# Mutating a minibinder against a flavodoxin-like domain-containing protein

The target was a flavodoxin-like domain-containing protein from Euryarchaeota.

Target sequence: MKTIIIYKSYHHMNTEKVARAMAETMNATLVRVEDVKPGELEGYELVGFGSGIYGGKTHRDILKLVDEIDPMDKKVFIFSTSGIHGENYHDLLIEKLKFKGAEIMGEFNCPGEVRPLGLNLDLKGPLGWFMGKNKGHPNEMDLNNARIFAESIIKS

Starting binder: MTEAELLFAEAKQVIMRYDLLDQDYEDAKHAKGGDKPRMKEVMALANEQAAKLRSLDTALAKVLEETGEEEAFKKMAS

All structures and binding effects here were computed, not measured, and would need confirming at the bench.

## Helix 1 and helix 2 at the target's loops

D22E+E26Y: predicted binding improved over the starting binder. On binder helix 1, the longer Glu22 kept Asp22's contact with target Leu117 and also reached target Tyr10. Binder Tyr26 lay against target Tyr10 and His11, where Glu26 had met only Tyr10. The extra packing may have outweighed a lost hydrogen bond between binder Gln23 and target His59, though neither mutation could be credited alone. This candidate became the parent sequence.

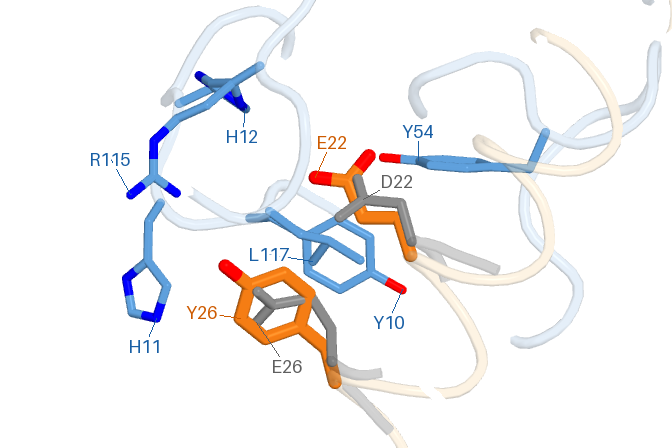
D22E+E26Y, with old side chains in gray, new ones in orange, and target residues including Tyr10, His11 and Leu117 in blue. Only one of the repeated predictions is pictured each time, with dashes for its possible hydrogen bonds; the text counts only contacts that most of the models share.

Checked in silico, D57S looked like a downgrade and was dropped. Asp57, on binder helix 2, had hydrogen-bonded to the backbone of target Lys124, Gly125 and Leu127; serine kept only the Lys124 bond. Binder Leu60 and Ala61 also lost contact with target Pro126. A carboxylate suits the exposed backbone NH groups where a helix begins, which was probably the aspartate's role here.

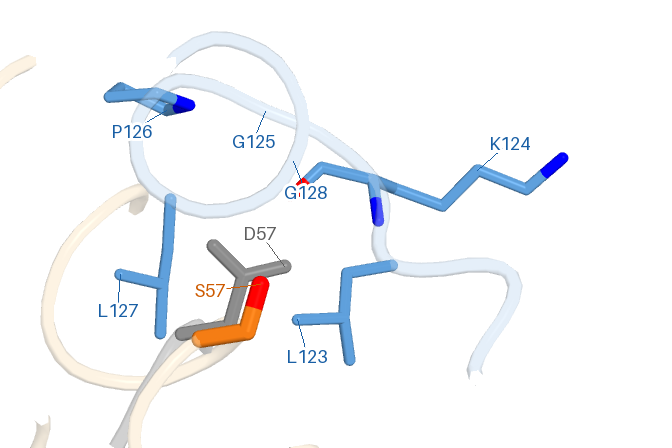
D57S beside target Lys124, Gly125, Pro126 and Leu127.

Relative to the parent sequence, E22H+A46L+D57W made a far poorer predicted binder, which was set aside. Binder Trp57 rested on target Leu127 and Phe130 but made none of the aspartate's backbone bonds. Binder His22 gave up target Tyr10 and Leu117, and binder Leu46 found no steady partner. The missing bonds were a plausible cause, though the mutations were not separated.

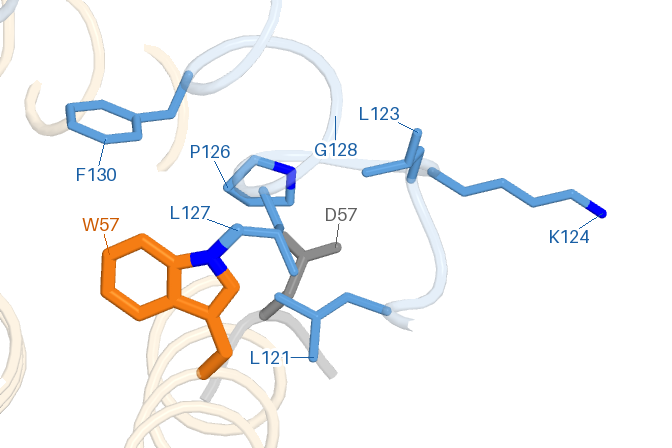
D57W near target Lys124, Leu127 and Phe130.

N47Q left the binder about as potent as the parent sequence in the prediction, and was not kept. Asn47 on binder helix 2 had only grazed target Leu119, while the longer glutamine settled against it. A polar amide on a leucine probably offered little to gain.

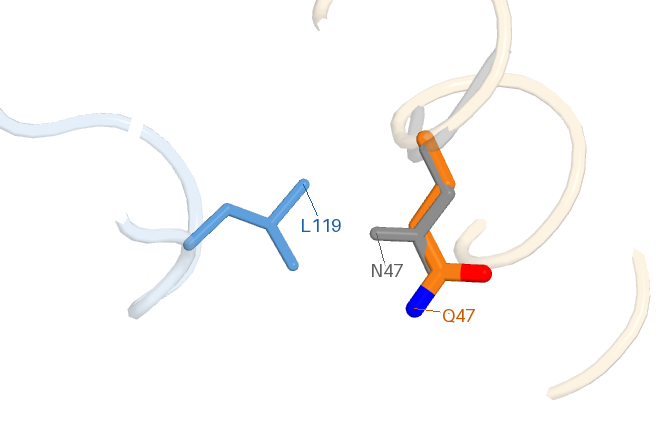
N47Q beside target Leu119.

Versus the parent sequence, R54N was predicted to bind about equally well. Binder Arg54 had leaned on target Leu123, whereas asparagine hydrogen-bonded to the backbone of target Asn120 and Asp122. Binder Tyr18 also gained backbone bonds, while binder Glu22 and Met43 lost some packing. New hydrogen bonds must repay the cost of displacing water, which may explain the even trade. The parent sequence stayed.

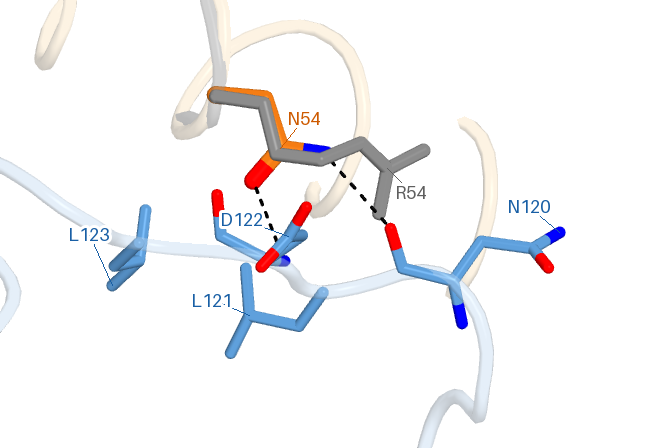
R54N along target Asn120, Leu121, Asp122 and Leu123.

## Around target Tyr10 and Tyr54

E22Y+L53I: modelled binding held steady, and neither mutation was adopted. Binder Tyr22 added target Tyr54 to its existing neighbors, target Tyr10 and Leu117. On binder helix 2, Ile53 retained target Leu123 but lost Leu53's contacts with target Leu127 and Met131. A gain on one helix may have offset a loss on the other.

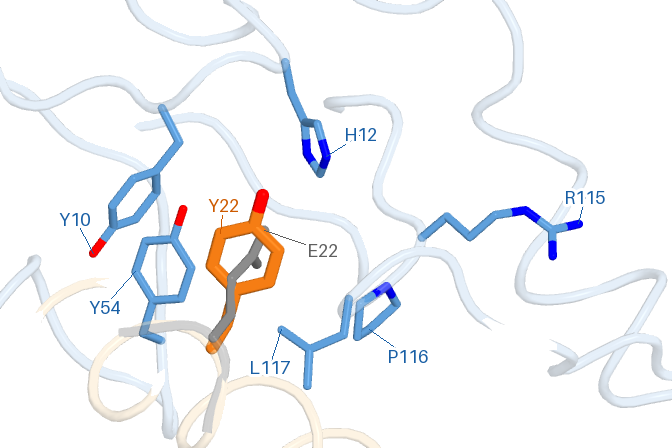
E22Y among target Tyr10, Tyr54 and Leu117.

In silico, Y26K+S78M looked like a step down, so it was discarded. Binder Lys26 still touched target Tyr10 and hydrogen-bonded to target His11, but offered no aromatic face. At the binder's C terminus, Met78 lay on target Trp129, which serine had only brushed. Binder Asp19 also lost target Tyr54. Removing the ring may have hurt, although the methionine could not be ruled out.

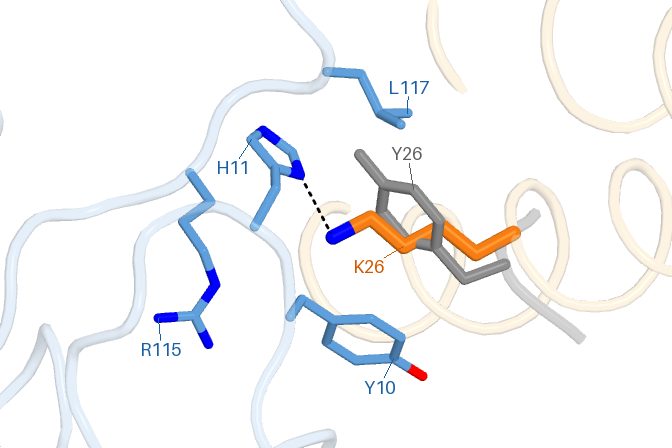
Y26K beside target Tyr10 and His11.

Relative to the parent sequence, Y18H+D19R+A77S gave a roughly equivalent predicted binder and was not carried forward. Binder His18 kept target Pro116 and exchanged target Leu119 for packing and a backbone bond at target Leu117. Binder Arg19 stayed on target Tyr54 and bonded to the backbone of target Ile53, while binder Ser77 repeated alanine's contacts. Packing lost by binder Glu22 and Met43 may have cancelled the additions.

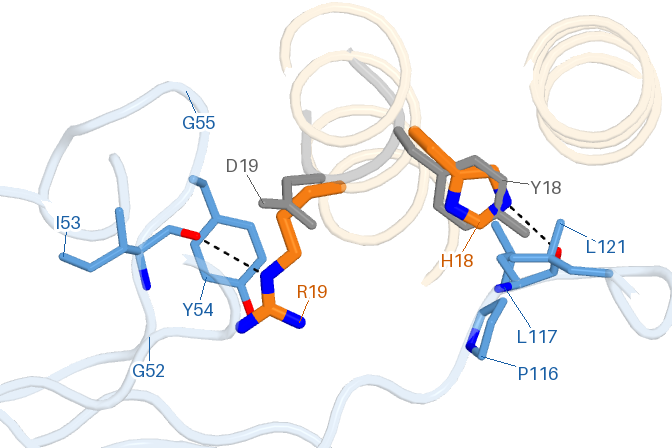
Y18H+D19R near target Ile53, Tyr54, Pro116 and Leu117.

D19Q+L45K+K74F was predicted to make the binder more potent than the parent sequence. Binder Gln19 kept target Tyr54 and, being longer than aspartate, reached the backbone of target Gly55 with a hydrogen bond. On binder helix 3, Phe74 covered target Pro126 as well as Trp129, a natural setting for an aromatic ring. Binder position 45 had no steady target contact before or after. Either new contact could have helped, and all three mutations entered the parent sequence.

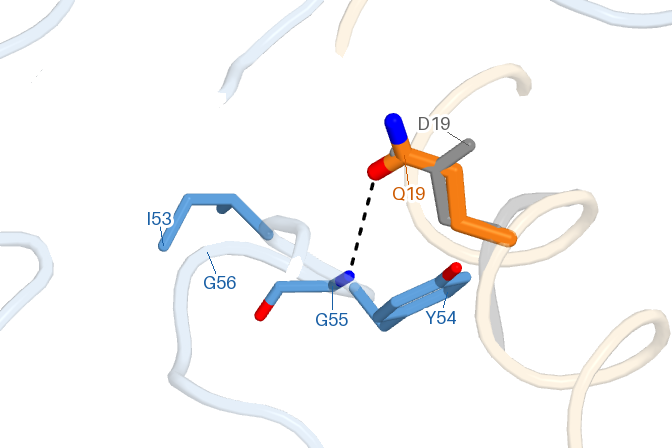
D19Q beside target Tyr54 and Gly55.

## The target's Pro116 loop and Pro126 helix

Versus the new parent sequence, D57S+F73M was predicted to bind far worse and was rejected. Binder Ser57 again lost the backbone bonds to target Gly125 and Leu127. Binder Met73 scarcely reached target Pro126, where the phenylalanine had sat, and binder Gln19 lost its bond to target Gly55. Loosening two holds on the start of the same target helix may have compounded the damage.

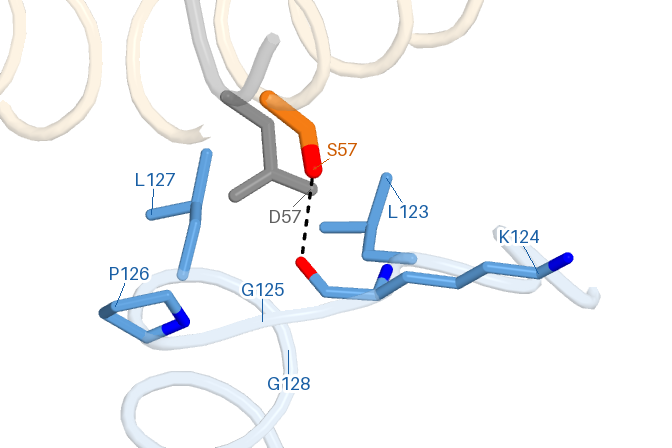
D57S against the target stretch from Leu123 to Gly128.

F8I+Y18M: computed binding deteriorated, and the parent sequence stayed. Phe8 on binder helix 1 had contacted target Leu127 and Phe130, but the shorter, branched isoleucine held neither. Binder Met18 touched target Pro116 and Leu121, giving up tyrosine's contacts with target Leu117 and Leu119. Binder Ile15 also lost target Phe130. This candidate alone could not show which mutation was responsible.

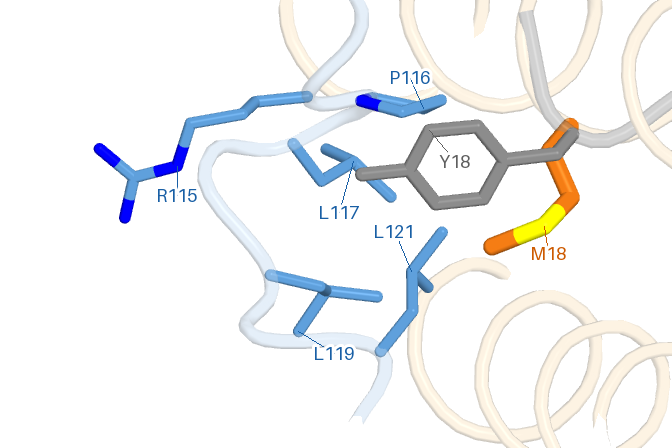
Y18M near target Pro116, Leu117 and Leu121.

Checked in silico by itself, Y18M looked like an upgrade, and it joined the parent sequence. Binder Met18 contacted only target Pro116, losing tyrosine's bond to the backbone of target Leu117. However, binder Glu22 now bonded to that backbone and reached target Pro116, so the slimmer methionine may have let the loop settle differently. The result also pointed to F8I as the liability in the previous candidate.

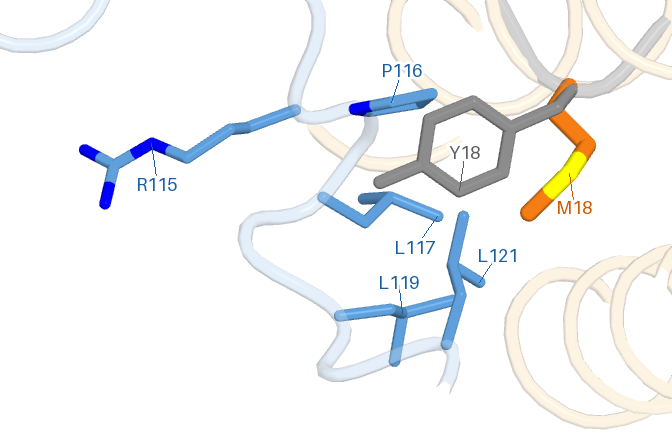
Y18M with target Arg115, Pro116, Leu117 and Leu119.

Relative to this parent sequence, E22L produced an equivalent binder in the prediction and was not retained. Binder Leu22 kept target Tyr10 and Leu117 and added target Tyr54, but lost target Pro116 and the backbone bond. Binder Met43 regained target Leu119. Nonpolar packing apparently could stand in for the polar contact.

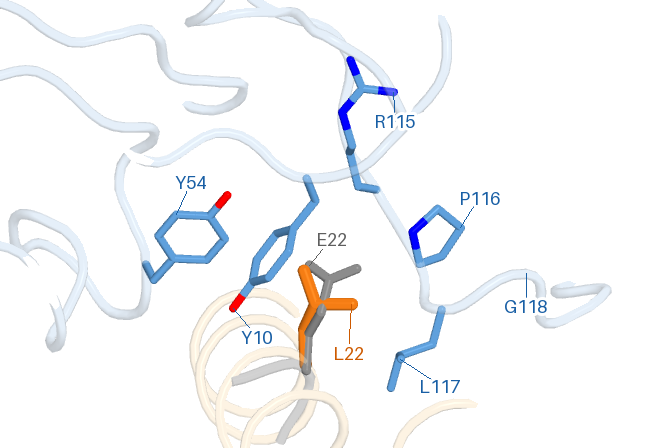
E22L among target Tyr10, Tyr54, Pro116 and Leu117.

F8I+A77G was predicted to render the binder far less potent, and was dropped. Binder Ile8 again missed target Leu127 and Phe130, and binder Ile15 again lost target Phe130. Binder Gly77 made a backbone hydrogen bond to target Lys133 but lacked the methyl group that had rested on target Trp129. Glycine also tends to destabilize helices, which may have added to the cost.

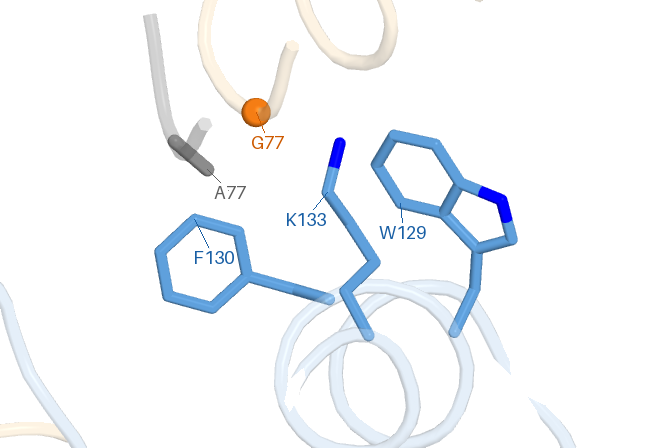
A77G beside target Trp129, Phe130 and Lys133.

Versus the parent sequence, F8Q+D57H+F73A bound far worse in the model and was discarded. Binder Gln8 had no lasting target contact, and binder Ala73 left target Pro126 and only skimmed target Trp129. Of the aspartate's backbone bonds, binder His57 preserved just the one to target Lys124. All three mutations thinned contacts with the same target helix, so their shares of the loss were unclear.

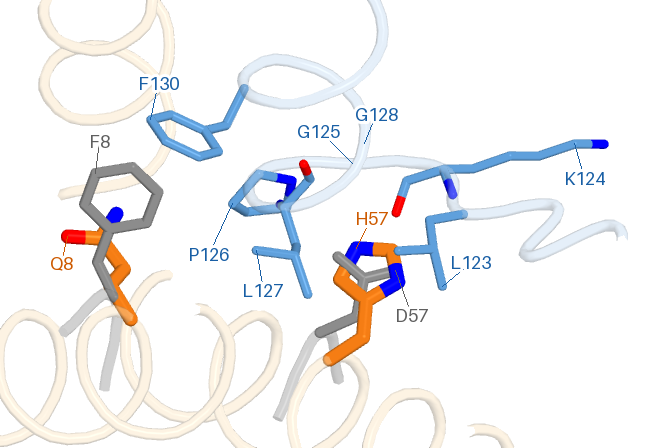
F8Q+D57H around target Lys124, Leu127 and Phe130.

## Helix 1 along target Tyr54 and Arg60

Q19E: predicted binding held steady, and the parent sequence kept glutamine. Binder Glu19 reproduced both the packing on target Tyr54 and the bond to the backbone of target Gly55. With side-chain length preserved, the added charge seemed to matter little.

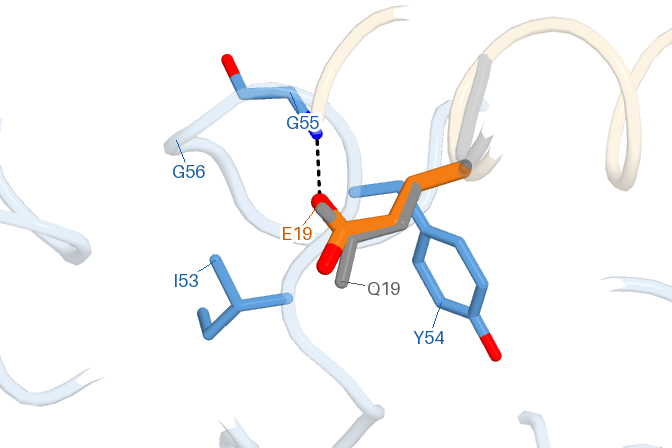
Q19E next to target Tyr54 and Gly55.

Run in silico, D24N+A61L+F73H looked like a large downgrade and was rejected. Binder Asn24 replaced a salt bridge to target Arg60 with a neutral side chain's hydrogen bond, while binder Leu61 stayed on target Pro126. The more polar binder His73 lost target Pro126 and Trp129, and binder Phe74 and Ala77 also came off that tryptophan. The lost charge pair, the disrupted helix 3 packing or crowding by leucine could each have contributed.

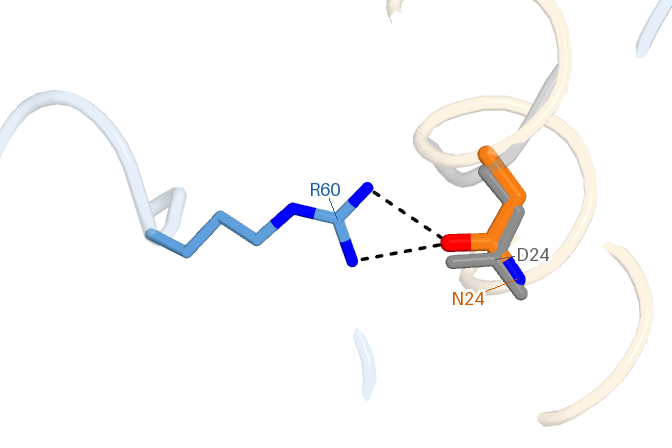
D24N facing target Arg60.

Relative to the parent sequence, E22D made an equivalent predicted binder, so glutamate stayed. Binder Asp22 retained target Tyr10, Pro116 and Leu117, including the backbone bond. This reversal hinted that E26Y had mattered more in the first candidate, although the surrounding sequence had changed since then.

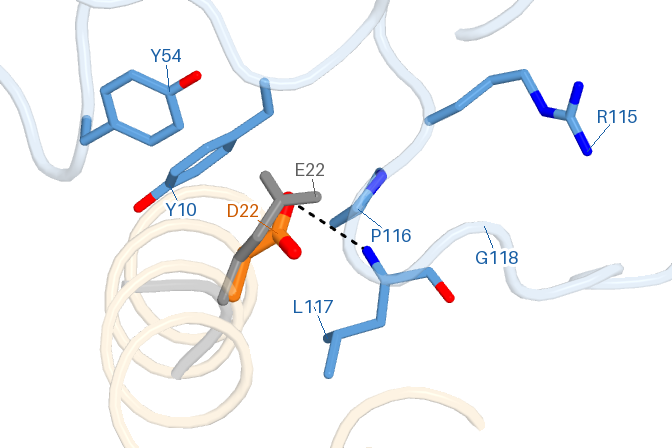
E22D among target Tyr10, Pro116 and Leu117.

Q23N+R54F was predicted to leave the binder less potent than the parent sequence, and was not kept. Binder Asn23 maintained packing with target Tyr54, His59 and Arg60 and added hydrogen bonds to target Tyr10 and His59. Binder Phe54 extended from target Leu123 onto Leu121 and Asp122. Binder Gln19 lost its bond to target Gly55, but otherwise the contacts did not explain the decline.

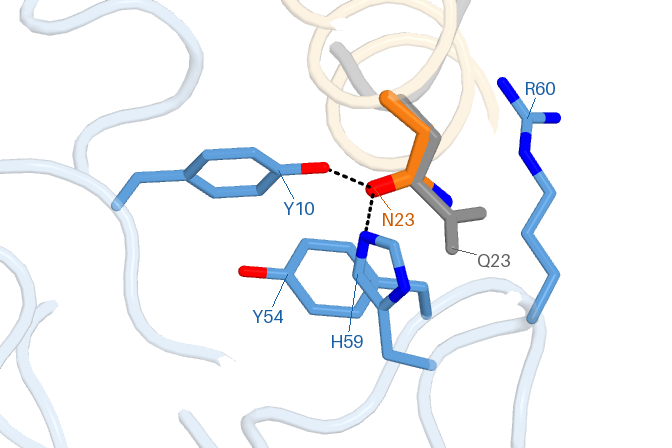
Q23N surrounded by target Tyr10, Tyr54, His59 and Arg60.

## The whole interface

The best candidate carried Y18M+D19Q+D22E+E26Y+L45K+K74F. It was predicted to bind far better than the starting binder, and its interface was modelled with confidence.

Final binder: MTEAELLFAEAKQVIMRMQLLEQDYYDAKHAKGGDKPRMKEVMAKANEQAAKLRSLDTALAKVLEETGEEEAFFKMAS

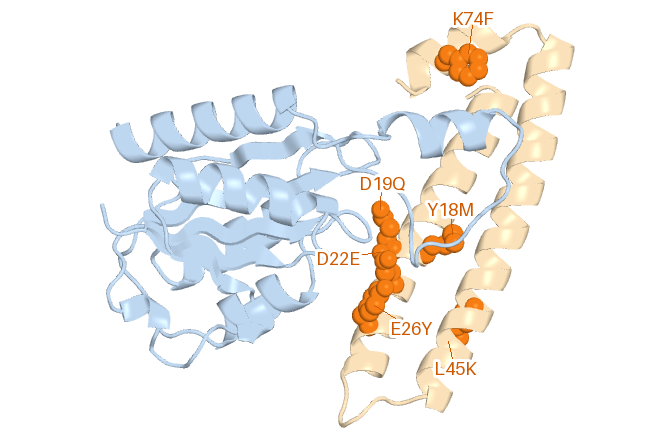
The final complex, with the target in pale blue, the binder in pale orange and side chains that differ from the start as orange spheres.

The predictions favored a close hold on the target helix beginning at Pro126. Binder Asp57 bonded to the backbone at its start, while binder Phe8, Phe73, Phe74 and Ala77 covered target Pro126, Leu127, Trp129 and Phe130. Every candidate that replaced binder Phe8, Asp57 or Phe73 fared worse, though Phe73 was only changed alongside other residues. Binder Ile15, Leu60 and Leu64 added nonpolar contacts there but were never varied.

Along binder helix 1, the favored arrangement was methionine at 18 against target Pro116, glutamine or glutamate at 19 reaching target Gly55, and probably tyrosine at 26 against target Tyr10. Binder Gln23, Asp24 and Asp27 met target Arg60, although their individual worth was not established. Binder position 22 accepted aspartate, glutamate or leucine, and positions 47 and 54 tolerated the polar swaps tried.

The predictions argued against shrinking the binder's phenylalanines at 8 and 73 or making them polar, against replacing its carboxylate at 57 and, less certainly, against glycine at 77 or a neutral residue at 24. They favored preserving those interactions over simply adding contacts elsewhere.